# Reshaping a minibinder against an archaeal nucleotidyl transferase domain

The target was a polymerase nucleotidyl transferase domain-containing protein from the TACK group of archaea. Its binding site combined a helix bearing exposed aromatic side chains, a neighbouring strand and several charged loop residues.

Target sequence: MEKEIVEAFLKVYGDNLVSIVLFGSYARGDQRKDSDIDLLIVLDKIEDRYEVFKKFFEVEKILDLTVYKELRQKGYNPYVSPIFLDVEKATKFRPLYIDIVFDAKILYDKNDVMKNTFERVRKRLEELGAVRKKKGRIYYVILTKVKPGEVIKYE

Starting binder, 88 residues: MQLLLHRNEKGRYELQLGEGARVEIESEELAKAVLRRMRAFAGDELVTFETPEGDPAYLIEFEDEDLARKLFAVLAGMVKKAARKRRQ

Here is the predicted structure of the unmutated complex.
Amino acid sequence: MEKEIVEAFLKVYGDNLVSIVLFGSYARGDQRKDSDIDLLIVLDKIEDRYEVFKKFFEVEKILDLTVYKELRQKGYNPYVSPIFLDVEKATKFRPLYIDIVFDAKILYDKNDVMKNTFERVRKRLEELGAVRKKKGRIYYVILTKVKPGEVIKYE
Amino acid sequence: MQLLLHRNEKGRYELQLGEGARVEIESEELAKAVLRRMRAFAGDELVTFETPEGDPAYLIEFEDEDLARKLFAVLAGMVKKAARKRRQ
């Protein structure tokens, strides 16, 4: 699954592809049969959001013949659910990272760009007193050292 | 300009561009496929809300109307292609 995902994105996005990060239930290993495959896709640059979006359909054609076929044979109905960010945005703090950084699995990473980013984010969240919580099947994070209304700077 | 995915008065999902163009979506599975692509395009800029009737709705706000029309055309084309494959 993971290798075939990386190969599909590399084929379509080429040298613009910087990182692929798996998160959500598939990163935790608690996915249901109808769960989506959550991916953060980091590109070196996004000059045209529409073209990036359109190229993803080419990835899906490849996945239909490989990953989706294999998982459907096991009784799963998966779809990749990507979030695209350029490197400039991806290497800054994002609210998304609070929820995913402790479970995320990096599948592809040029020059450790996202490995280093997530290390900085984890360290900052620990300084803010981050505590992971689970309520039913929902995972969330509480920042115990942050006052209400306080602006959080990543840097 | 707004791209809206919501339930219409018949209880079916409908993709709507502004106040004009609309395409009805025949199945829950196809509506989910449309939603995934809206999320892929908009990321955390996708607005999710609940209508007064209690149904989920999803919105992308565009400053660039040509971009909104391009995205609508792609998604509407996907919906129409799926409808043709289901007919004999």

All structures and outcomes here were computed rather than measured, and real binding may differ.

At the start, the binder's first helix reached from target D36 across the strand residues Y79 and P82 to the helical residues R49, F53, F57 and E60. The following binder loop paired two acids with target arginines, while the second helix rested on target Y50, F53 and F57. Each mutant was built on the best design so far, called the parent, and compared with it.

## The first helix and the acidic loop

The first mutant combined E29Q and F41Y. Binder E29 had no consistent partner, while F41 lay against target R49 and F53, with a backbone hydrogen bond to R49. This variant was predicted to bind better and became the parent. Y41 lost that hydrogen bond but added target Y50, Q29 grazed target N77, and binder R36 gained target S81. Broader aromatic packing may have helped, although neither replacement was tested alone.

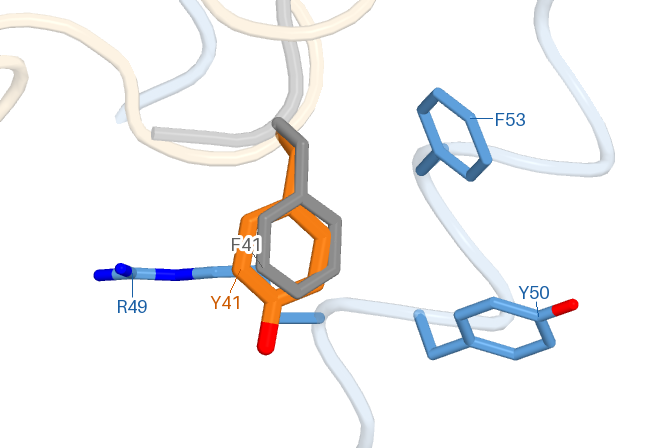
F41Y beside target R49, Y50 and F53, with the old side chain gray, the new one orange and target residues blue. Here and below, any dashes link polar atoms that lie close in one sampled model; the text goes by what most predictions agree on, which may be fewer bonds.

Next came R36Y, Y41Q and V74Q. Binder R36 had formed a salt bridge with target D36, Y41 had covered target R49, Y50 and F53, and V74 had touched target F53 and F57. Introducing all three brought a steep decline in predicted binding. The mutant could not be placed reliably, perhaps because a charge pair and nonpolar packing were removed together.

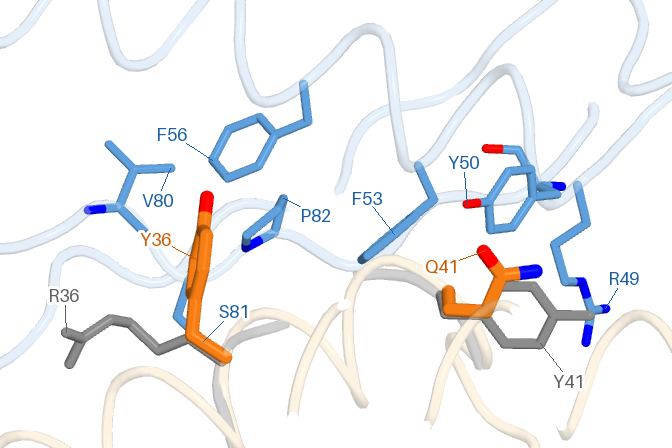
R36Y and Y41Q overlaid on the parent's pose, near target R49, Y50, F53 and S81.

R39Y and D44Y replaced an arginine resting on target I83 and an aspartate paired with target R94. On this prediction, they would make binding far weaker. No dependable pose emerged, but tyrosine cannot supply aspartate's charge, so losing the salt bridge was a plausible cause.

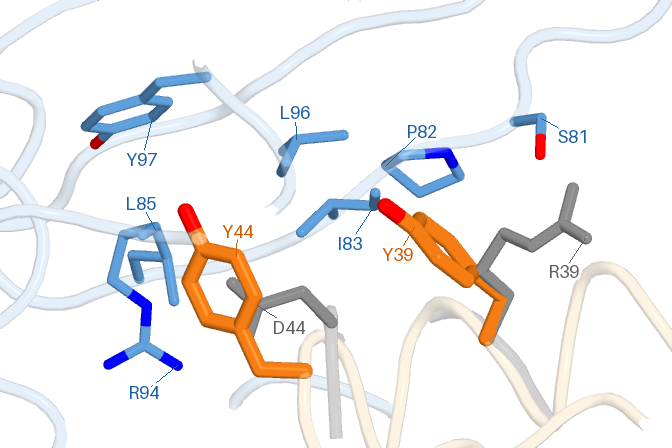
R39Y and D44Y overlaid on the parent's pose, near target I83 and R94.

Y41F removed the hydroxyl from the ring against target R49, Y50 and F53, while E45R reversed a charge paired with target R49 and K89. With both in place, modelled binding fell sharply, leaving the pose uncertain. Because the starting design had accommodated phenylalanine, the likelier culprit was an arginine facing two positive target residues.

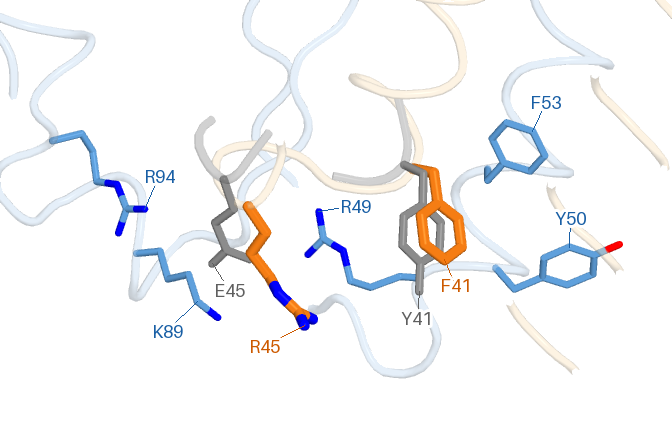
Y41F and E45R with target R49, Y50, F53 and K89.

D44L and L67F changed the partner of target R94 and a second-helix leucine that only brushed target Y50. Against the parent, this mutant was predicted to bind much worse. Its position was unresolved. Leucine is close to aspartate in size, which suggested that the missing charge mattered, though L67F may have contributed.

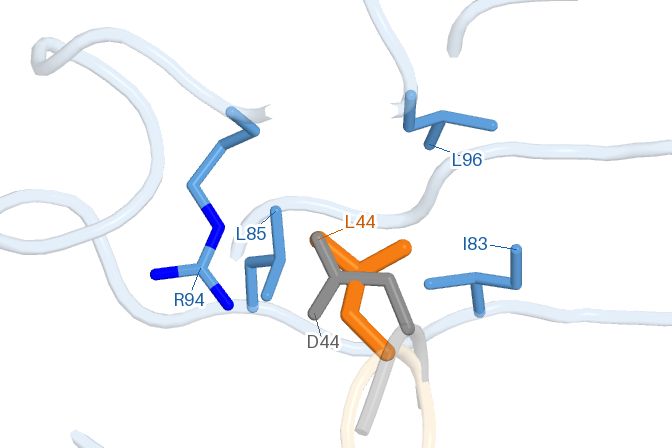
D44L overlaid on the parent's pose, near target L85, R94 and L96.

R36Y and R39E removed two arginines, the first contacting target D36, Y79 and S81, the second target I83. Afterwards, the binder was expected to hold on far more loosely. It had no convincing pose, and a less positive helix may have been a poor match for the target's acidic loop.

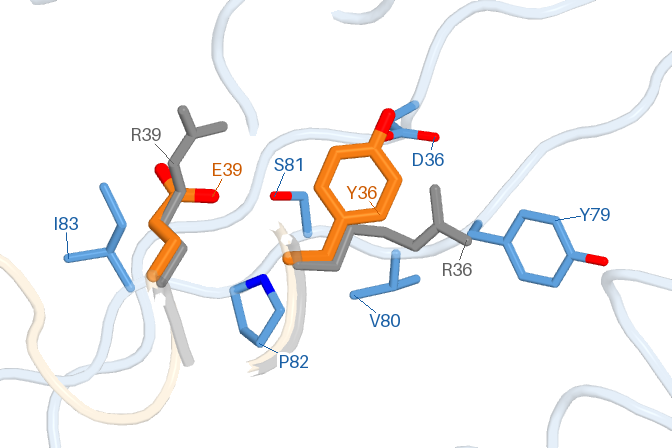
R36Y and R39E overlaid on the parent's pose, near target D36, Y79 and I83.

R36S shortened that same partner of target D36, and A42Q lengthened a residue in glancing contact with target R49. For this variant, the computed interface was worse. Serine hydrogen-bonded to the backbone of target V80, while binder A33 and A40 gained target Y79 and F56, respectively. Q42 still only skimmed R49. These additions apparently did not repay the lost salt bridge.

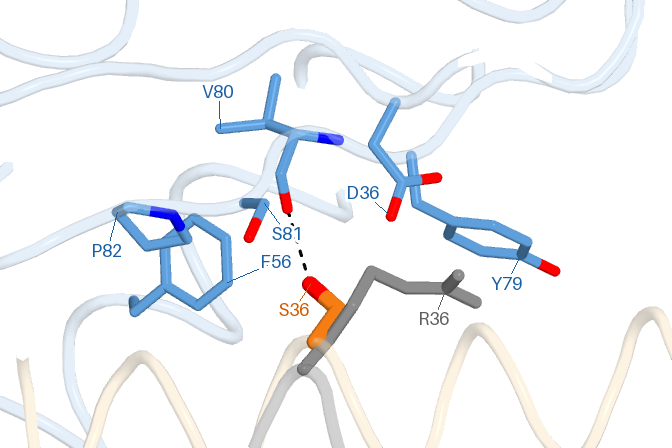
R36S with target D36, Y79, V80 and S81.

## The target's acidic loop and aromatic helix

K32R and R37Y came next. Binder K32 had hydrogen-bonded to the backbone of target D34, and R37 had lain across target F53 and F57, forming a salt bridge with E60. The pair gave an improvement in predicted binding and was carried forward. R32 kept the backbone bond and added a salt bridge to target D36. Y37 touched target F53, F56, F57 and E60, hydrogen-bonding to the last. Either could have helped, since arginine offers more hydrogen-bond donors than lysine, and tyrosine suits an aromatic patch with a polar rim.

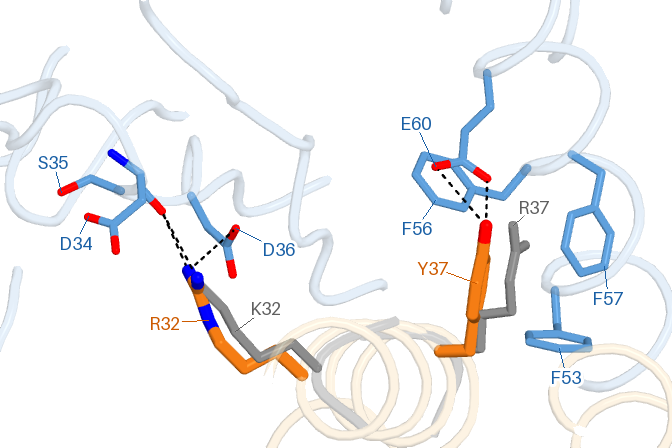
K32R and R37Y with target D34, D36, F53, F56, F57 and E60.

R32H and R36D replaced both binder arginines now paired with target D36. The prediction was for much weaker binding, with no trustworthy pose. Histidine is mostly neutral, and the new aspartate would probably repel the target's acidic loop.

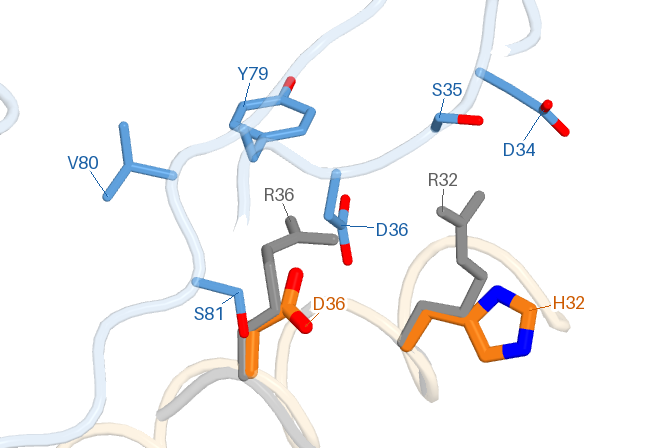
R32H and R36D overlaid on the parent's pose, near target D34, D36 and Y79.

Y41Q and A42W took away the ring against target R49, Y50 and F53 and put a larger one next door, where alanine had scarcely reached R49. With these in place, computed binding dropped steeply and the binder's placement became unclear. Both mutants containing Y41Q had fared badly, consistent with a need for the ring, though neither isolated it.

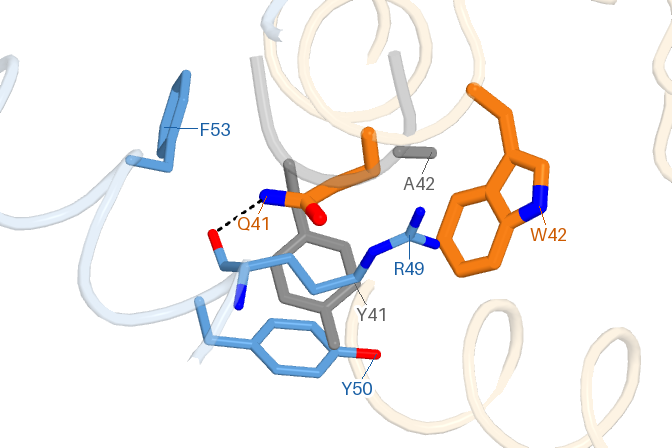
Y41Q and A42W with target R49, Y50 and F53.

D44Y returned alongside M78Y, altering the salt bridge to target R94 and a methionine lying on target F57. Relative to the parent, the mutant was predicted to bind far worse. Without a reliable pose, the effect of Y78 could not be read, and the lost acid was again a suspect.

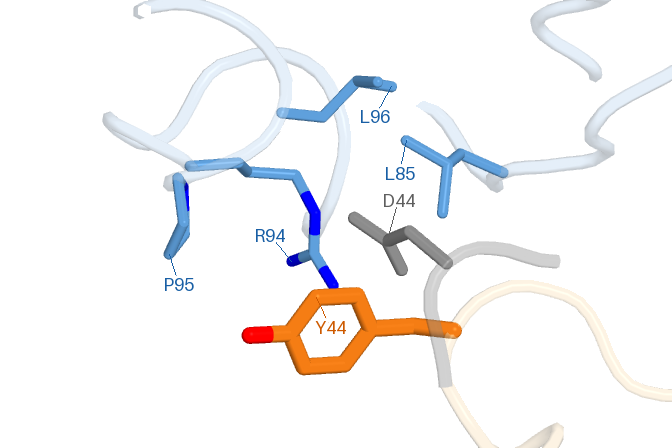
D44Y with target L85, R94 and L96.

R32W, Y37S and L71F were tried together. Binder R32 had held target D34 and D36, Y37 had spanned the target's phenylalanine patch and E60, and L71 had touched target F53. After these replacements, the modelled binder held on more loosely. W32 found no steady partner and S37 kept only F53. Binder F71 and V74 gained target Y50, and A42 made a backbone hydrogen bond to target R49, but the losses seemingly outweighed these gains.

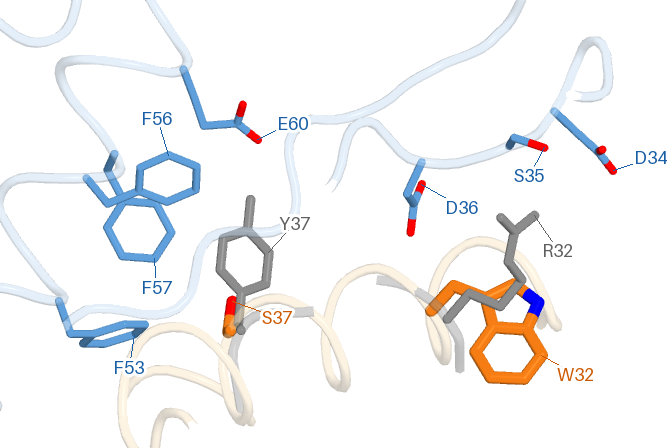
R32W and Y37S with target D34, D36, F53, F57 and E60.

A40M enlarged a small residue sitting against target P82, while D44Y again replaced the partner of target R94. This variant's predicted interface was far worse, with no settled pose. Methionine may have crowded the proline, but D44Y had accompanied equally poor results without it.

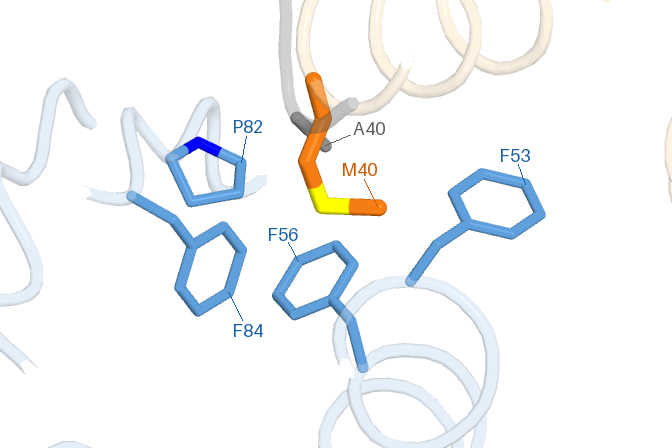
A40M with target F53, F56, P82 and F84.

## The two helices across the target's aromatic face

K70R and M78L were conservative replacements in the second helix, at residues touching target Y50 and F57, respectively. They produced essentially no shift in predicted binding, and the parent was retained. Each new side chain kept the same partner, suggesting that similar chemistry sufficed here.

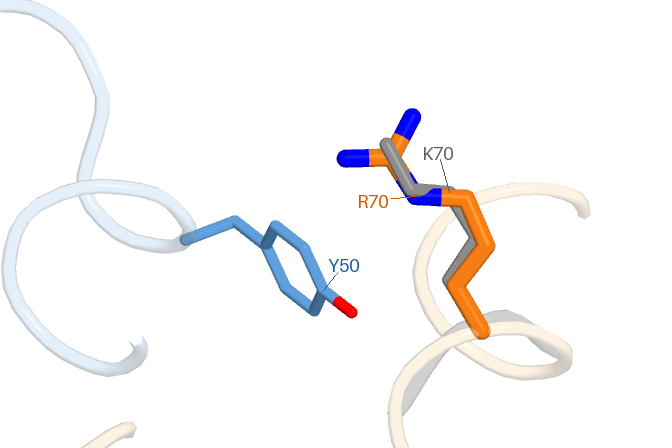
K70R beside target Y50.

R36A trimmed the arginine contacting target D36, Y79 and S81, and L71E put an acid where leucine had met target F53. By this prediction, binding would be far weaker. The pose was indeterminate, but losing a salt bridge and pressing a carboxylate against phenylalanine were both plausible penalties.

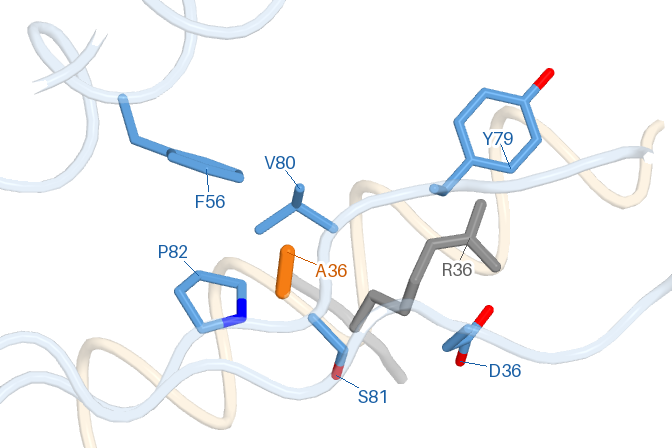
R36A with target D36, Y79 and S81.

R36V, D44E and L71H revisited those two positions and lengthened the acid paired with target R94. With all three present, modelled binding fell a long way. Many contacts survived: V36 touched target Y79 and S81, E44 paired with R94, and H71 met F53. Binder Q29 and R32 even gained target Y79, and R32 bonded to the backbone of target N77. However, position 36 lost its salt bridge and binder Y37 its hydrogen bond to target E60. Those losses, or the more polar residue against F53, may have been responsible.

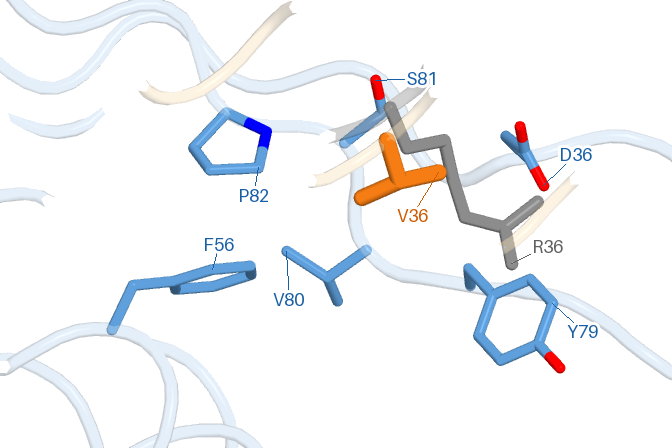
R36V with target D36, Y79 and S81.

Q29M and R36W changed a residue grazing target N77 and the arginine spanning target D36, Y79 and S81. Compared with the parent, this mutant was expected to bind much worse, and it had no credible pose. Every mutant lacking binder R36 had now lost ground, which suggested that neither bulk nor a small side chain could substitute for its charge.

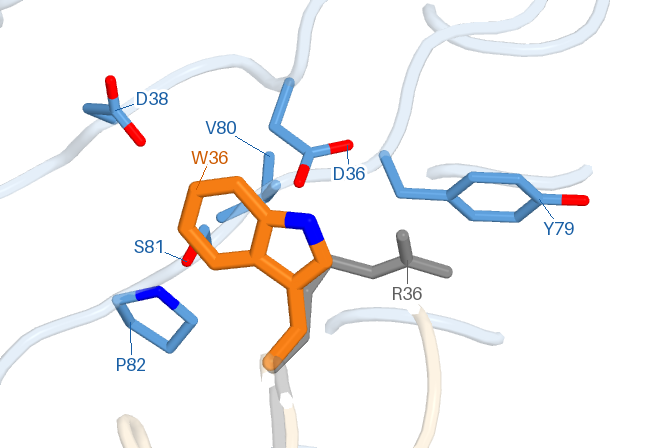
R36W overlaid on the parent's pose, near target D36, D38 and Y79.

K10S, Y37H and E61D combined two positions lacking steady target contacts, binder K10 and E61, with the tyrosine on target F53, F56, F57 and E60. Afterwards, the binder was predicted to hold on more tightly, and all three were kept. H37 retained F53, F57 and the hydrogen bond to E60 but lost F56, while S10 and D61 made no steady contact. The contacts did not explain the gain.

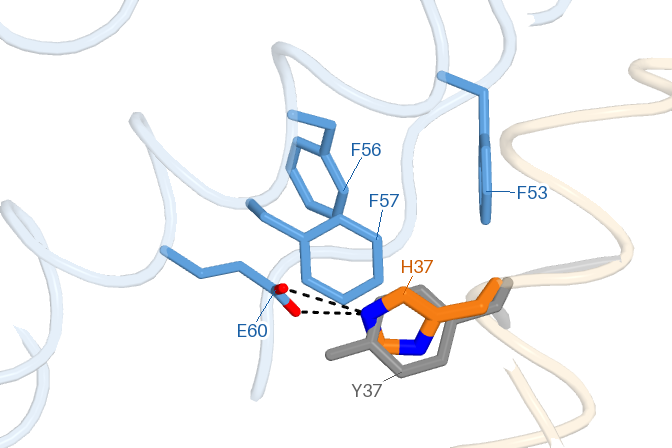
Y37H with target F53, F56, F57 and E60.

## What the target wants from a binder

That last mutant was the best design, with far better predicted binding than the start. It carried K10S, E29Q, K32R, R37H, F41Y and E61D.

Final binder: MQLLLHRNESGRYELQLGEGARVEIESEQLARAVLRHMRAYAGDELVTFETPEGDPAYLIDFEDEDLARKLFAVLAGMVKKAARKRRQ

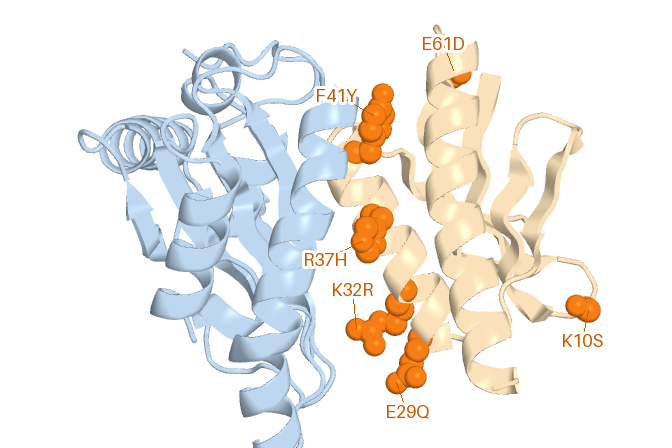
The final complex, with the target pale blue, the binder pale orange and side chains differing from the start shown as orange spheres.

The predictions favored an aromatic centre flanked by complementary charges, although replacements always came in groups, so each preference remained an inference. At the centre, they favored tyrosine at binder position 41, against target R49, Y50 and F53, and a hydrogen-bonding ring at 37, histidine or tyrosine, reaching across F53 and F57 to E60. Binder A40 fitted against target P82, and nonpolar side chains at binder 67, 71, 74 and 78 covered the target's aromatic helix. Lysine or arginine served at 70, and methionine or leucine at 78.

On one flank, the predictions favored arginines at binder 32 and 36, facing the target loop containing D34 and D36. On the other, they favored acids at binder 44 and 45, facing target R94 and R49. They argued against removing or reversing those charges, exchanging the central rings for serine or glutamine, or placing a polar side chain at binder 71.